Scientist: The target is an ACT domain-containing protein from Planctomycetota.

Its sequence is: MMASTPTSTQSAQNYEPPQNTQFSVFLDNKVGKLNHLIGIMKAPALTLAGFSVVDAADHAVVRILTSRATLAKRILEQNDLAFSHHDVLVVELSNNTTLQDICNALLTAEVNIQYAYPLLVRPRNCPAIVIHTDDITFATHFLRKRLFTLLGENDLGENASQNTTDDTPDSPSSSTELPPTDDLDDDFPTRS

The starting minibinder is: SDKMLREILATLEELGLQLKRAVGMDDEGVIDFLTFLVRSAQPGLTEEQVKELMRQVDEVLKAN

All structures and effects on binding described here are computed predictions, not laboratory measurements.

What happens with Leu15Glu, in the binder's first helix?

Colleague: It is predicted to destabilize the complex. Leu15 rests against the target's Phe51 and Ser52, on a strand, whereas the glutamate mutant cannot be placed with confidence. A charge is probably costly to bury beside an aromatic ring.

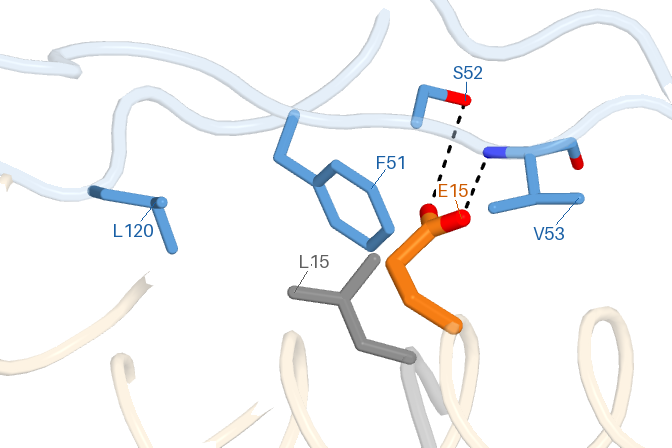
Leu15Glu, with the old side chain in gray, the new one in orange, and target residues Phe51, Ser52, Val53 and Leu120 in blue. Throughout, dashed lines are the polar contacts of just the one model drawn; a bond that most other predictions lack is treated as absent in the text.

Scientist: And Leu15Phe, which keeps the position hydrophobic?

Colleague: That mutant also scores below the starting design. No reliable arrangement replaces leucine's contacts with the target strand. Hydrophobicity alone seems insufficient, and the rigid ring may be too bulky for the space.

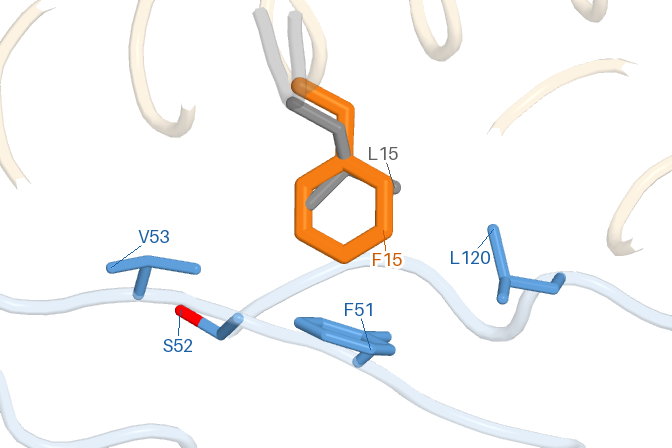
Leu15Phe beside target residues Phe51, Ser52, Val53 and Leu120.

Scientist: What about Gln42Val, in the loop after the binder's second helix?

Colleague: The predicted effect is neutral, so glutamine stays. Gln42 hydrogen-bonds to the backbone of the target's Leu120 and lies against its Arg122. Valine's side chain cannot make that bond and only grazes Leu120, which suggests the bond is dispensable in this design.

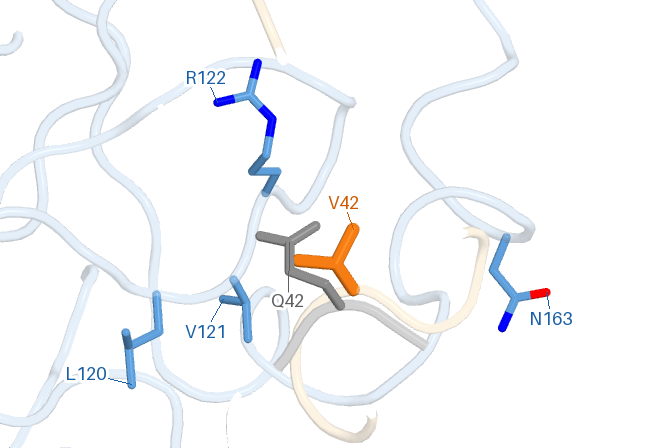
Gln42Val with target residues Leu120, Val121 and Arg122.

Scientist: How does Leu15Arg fare?

Colleague: It comes out behind in the prediction. Leucine's fit against the target's Phe51 and Ser52 again gives way to an uncertain placement. With both charges disfavored, this site appears to prefer a nonpolar side chain.

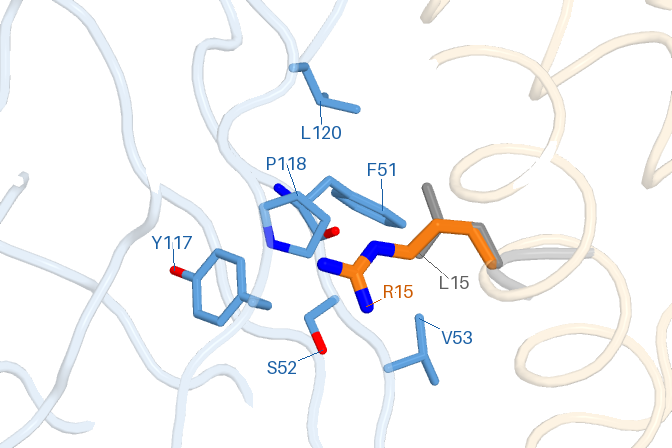
Leu15Arg laid onto the earlier design's pose, among target residues Phe51, Ser52, Tyr117, Pro118 and Leu120.

Scientist: And Leu15Ile?

Colleague: This mutant is predicted to bind far more tightly and becomes the best design so far. Isoleucine keeps the contact with the target's Phe51 and exchanges Ser52 for Leu120. It is the same size as leucine but branches closer to the backbone, a shape that may nestle between those two hydrophobic target residues without the bulk of a ring.

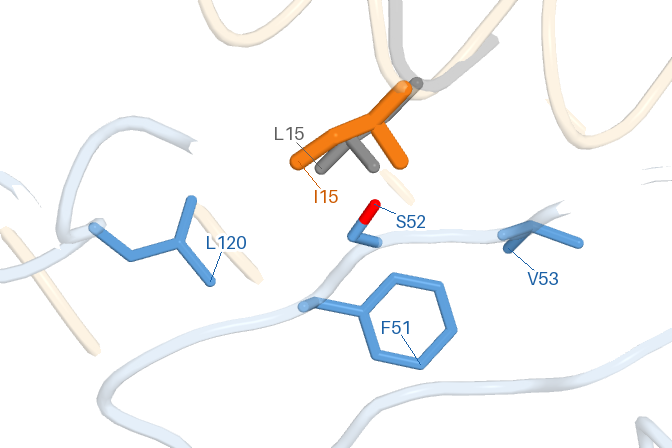
Leu15Ile beside target residues Phe51, Ser52, Val53 and Leu120.

Scientist: With Ile15 in place, what does Gln18Phe do, one turn along the helix?

Colleague: Its predicted effect is strongly negative. Gln18 sits against the target's Val53 and hydrogen-bonds to its backbone, while the phenylalanine mutant has no dependable placement. An exposed strand backbone offers polar groups that an amide can pair with and a phenyl ring cannot, which may account for the loss.

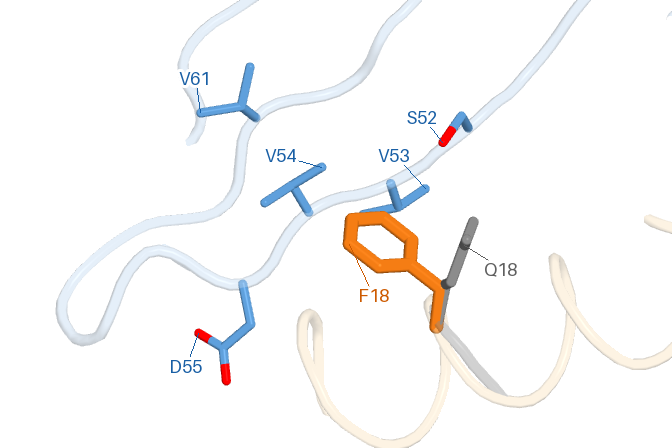
Gln18Phe overlaid on the earlier design's pose, with target residues Ser52, Val53, Val54 and Asp55.

Scientist: What comes of Ser40Asn, in the second helix?

Colleague: It is predicted to stabilize the complex, and the change is carried forward. Serine has no consistent partner, but the longer asparagine hydrogen-bonds to the backbone of Leu46 and Leu48 in a target loop. Those bonds plausibly outweigh the contacts lost nearby, between binder Ala41 and target Val121 and between binder Gln42 and target Arg122.

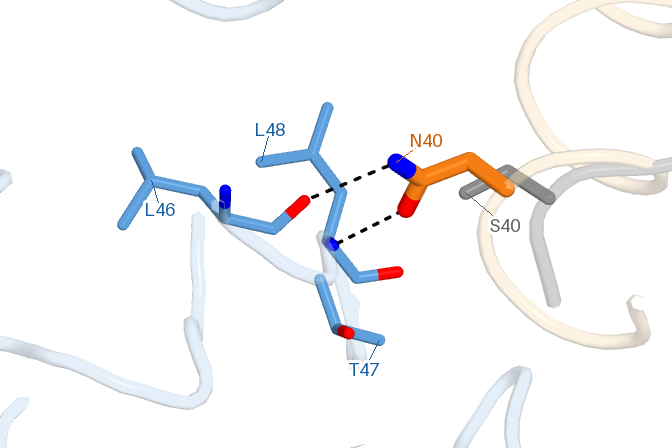
Ser40Asn with target residues Leu46, Thr47 and Leu48.

Scientist: How about Gln18Tyr, a ring with a hydroxyl group?

Colleague: It scores far below the best design so far. Glutamine's bond to the target's Val53 has no clear replacement, since the mutant's position is uncertain. Tyrosine can form hydrogen bonds, but its hydroxyl lies at the far end of a rigid ring, probably in the wrong place to mimic the amide.

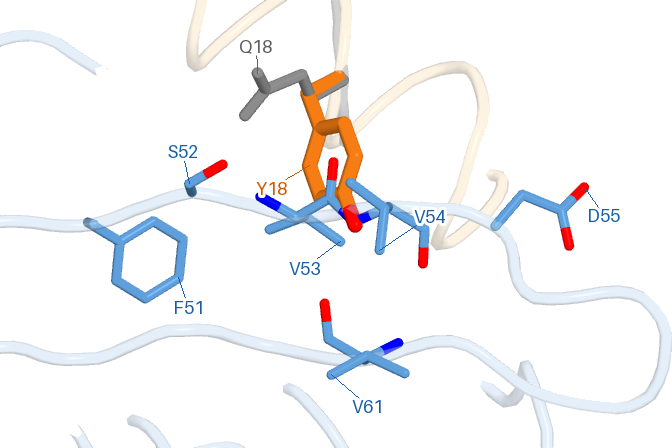
Gln18Tyr laid onto the earlier design's pose, near target residues Phe51, Ser52, Val53, Val54 and Asp55.

Scientist: What does adding a hydroxyl do in Phe33Tyr, on the second helix?

Colleague: That mutant is predicted to bind much more weakly. Both rings touch the target's Ile38 and Phe51, though binder Leu19 loses its contact with target Val53. The contacts alone hardly explain so large a drop. One possibility is that the hydroxyl ends up in a hydrophobic patch without a partner.

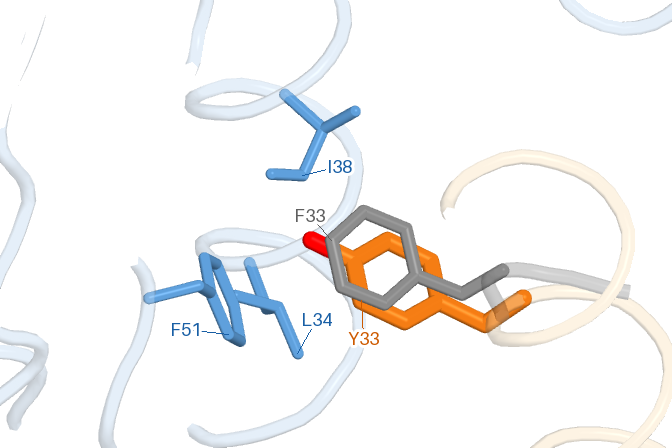
Phe33Tyr among target residues Leu34, Ile38 and Phe51.

Scientist: And Ile8His, early in the first helix?

Colleague: It comes out far behind in the prediction. Histidine lies against the target's Arg122 as isoleucine does, but other contacts shift. Binder Asn40 and Gln42 lose their bonds to target Leu46 and Leu120, respectively, and binder Phe36 leaves target Leu48. New contacts, binder Leu19 with target Phe51 and binder Ala41 with target Val121, apparently do not compensate. The polar ring may disturb how the binder's helices sit together.

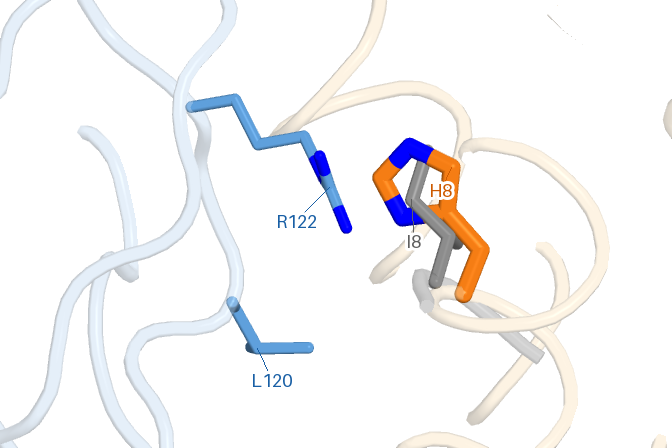
Ile8His with target residues Leu120 and Arg122.

Scientist: Back in the loop, what is the effect of Gln42Glu?

Colleague: It is predicted to destabilize the complex greatly. The bond to the target's Leu120 backbone disappears, and glutamate merely brushes Leu120, Val121 and Arg122. Binder Asn40 also loses its bond to target Leu46, and binder Phe36 its contact with target Leu48. Since valine is tolerated here in the starting design, the added charge is a likelier cause than the missing Leu120 bond alone.

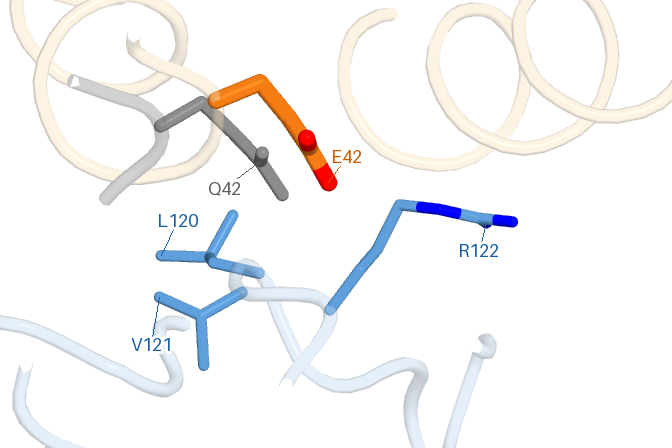
Gln42Glu beside target residues Leu120, Val121 and Arg122.

Scientist: What about Glu14Met, in the first helix?

Colleague: The predicted effect is positive, so Met14 joins Ile15 and Asn40 in the best design so far. Glutamate hardly reaches the target's Pro118, whereas methionine settles against it, and binder Gln18 gains a contact with target Ser52. A flexible, nonpolar chain probably covers the proline ring better than a carboxylate that prefers water.

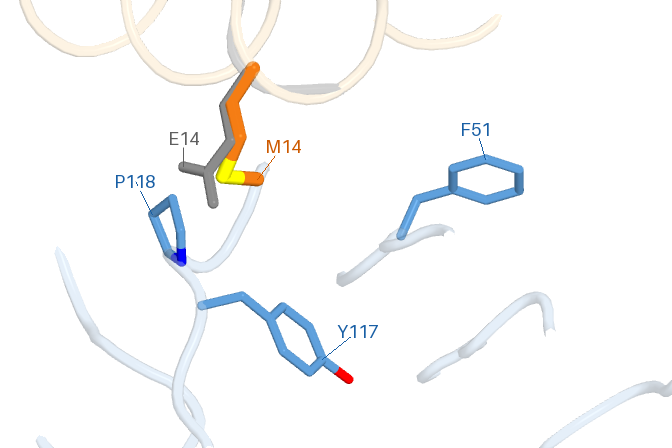
Glu14Met with target residues Phe51, Tyr117 and Pro118.

Scientist: How does Gln18Leu compare, given its similar size?

Colleague: It scores far below the best design so far. Leucine still touches the target's Val53 but gives up the backbone hydrogen bond and the Ser52 contact. Binder Glu7 and Ala22 also part from target Pro127 and Val54, respectively. Bulk is a poor explanation this time, so all three replacements point to the amide's hydrogen bond as the likely requirement.

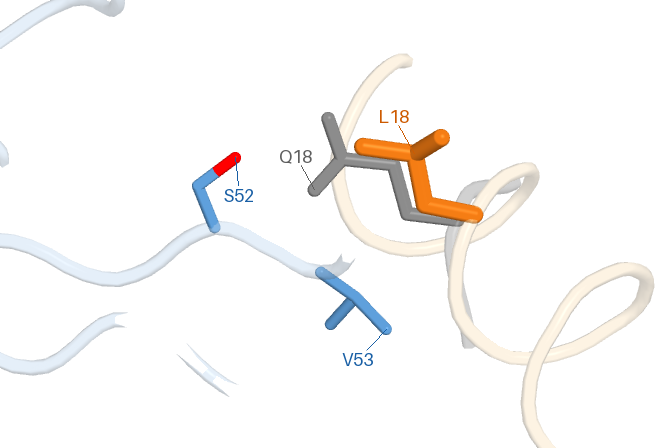
Gln18Leu beside target residues Ser52 and Val53.

Scientist: And Leu19Ile, next door?

Colleague: It comes out about level in the prediction, and leucine is retained. The side chain trades the target's Val53 for Leu34 and Phe51, while binder Glu7, Gln18 and Ala22 lose some contact. The gains and losses may simply cancel.

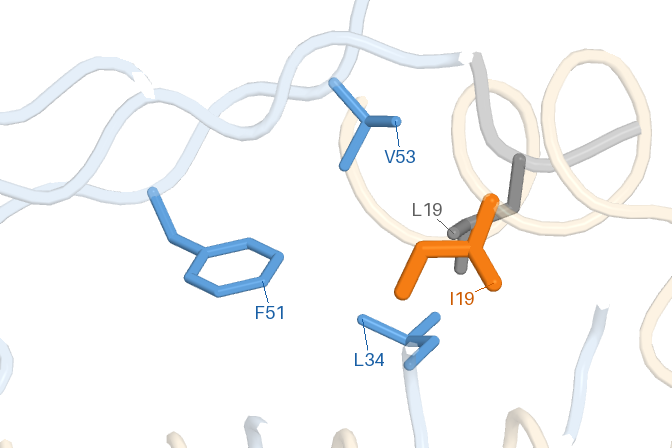
Leu19Ile among target residues Leu34, Phe51 and Val53.

Scientist: What happens with Phe33Ile?

Colleague: This mutant scores above the best design so far and takes its place. Phenylalanine spans the target's Ile38 and Phe51, while isoleucine meets Leu34 and Ile38, both on a target helix. Binder Phe36 shifts from target Leu48 to Ile38, and binder Pro43 reaches target Glu158, although binder Glu7 and Gln18 lose target Pro127 and Ser52. A compact, nonpolar side chain may seat the binder's helix better than either aromatic ring does.

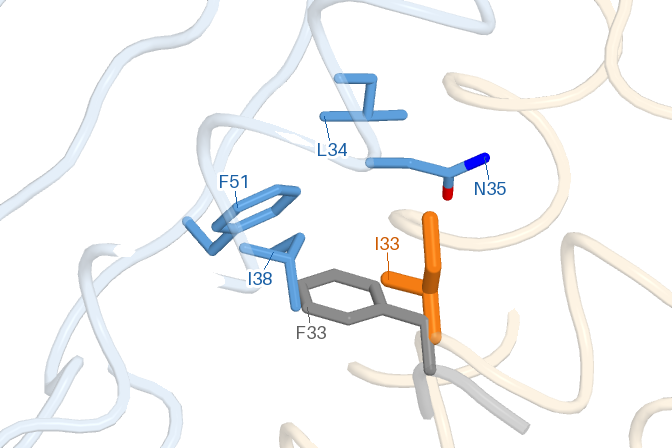
Phe33Ile with target residues Leu34, Asn35, Ile38 and Phe51.

Scientist: What does Ala10Leu do in the first helix?

Colleague: Predicted binding is essentially unchanged, so alanine stays. Neither side chain makes lasting contact with the target. Elsewhere, binder Leu19 picks up target Leu34 and binder Pro43 leaves target Glu158. Extra hydrophobic surface presumably offers little when it has nothing to rest against.

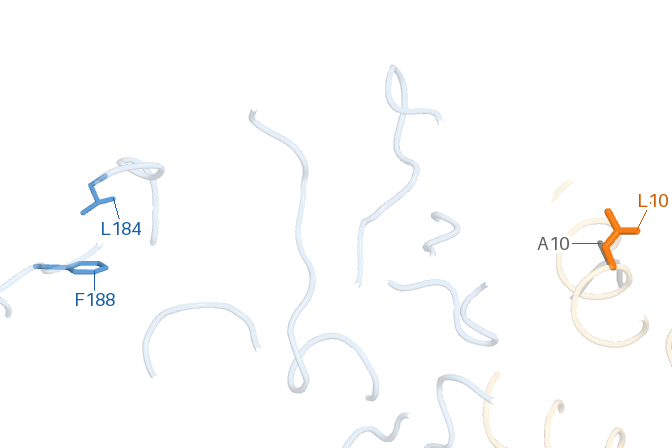
Ala10Leu with target residues Leu184 and Phe188.

Scientist: And its neighbor, Thr11Gln?

Colleague: That mutant is predicted to bind more weakly, so threonine is kept. Glutamine preserves the contacts with the target's Pro118 and Leu120 and adds hydrogen bonds to the backbone of its Pro118 and Leu119. However, binder Asn40 loses its bond to target Leu46, and binder Ile8 and Ala22 separate from target Arg122 and Val54. The longer side chain may gain its local bonds at the expense of the wider fit.

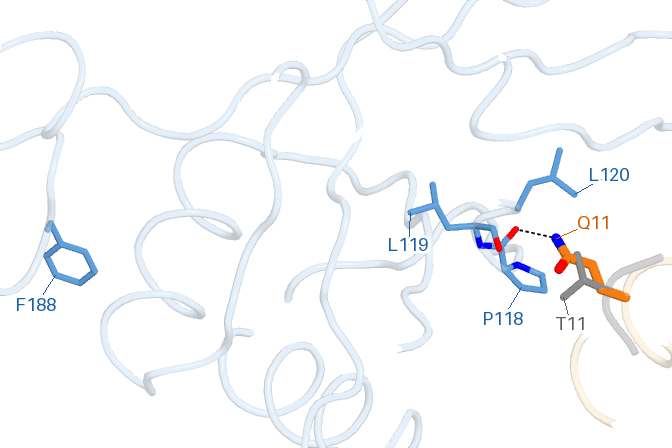
Thr11Gln beside target residues Pro118, Leu119 and Leu120.

Scientist: Which design is best overall?

Colleague: The one combining Glu14Met, Leu15Ile, Phe33Ile and Ser40Asn. It comes out far ahead of the starting design in the prediction, and its interface is modelled with confidence.

Its sequence is: SDKMLREILATLEMIGLQLKRAVGMDDEGVIDILTFLVRNAQPGLTEEQVKELMRQVDEVLKAN

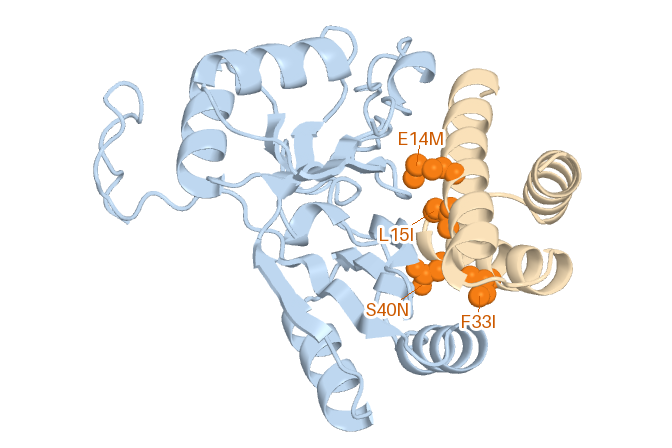
The whole final complex, with the target in pale blue, the binder in pale orange, and side chains that differ from the start as orange spheres.

Scientist: So what does this target want from a binder?

Colleague: The predictions favor well-fitted nonpolar side chains over its hydrophobic surface. Binder Ile15 and Leu37 cover target Phe51, binder Ile33 meets target Leu34 and Ile38, and binder Met14 and the small Thr11 lie against target Pro118. Binder position 19 accepts leucine or isoleucine.

They also favor neutral amides where the target exposes its backbone: binder Gln18 at target Val53, and binder Asn40 at target Leu46 and Leu48. Binder Gln42 bonds to target Leu120 but appears more replaceable. Binder Glu7 forms a salt bridge with target Arg122, though no mutant isolates its worth.

On the binder, the predictions argue against a charge or an aromatic ring at 15, losing the amide at 18, tyrosine at 33, histidine at 8, glutamine at 11 and glutamate at 42. A new hydrogen bond seems to help only when the rest of the interface can accommodate it.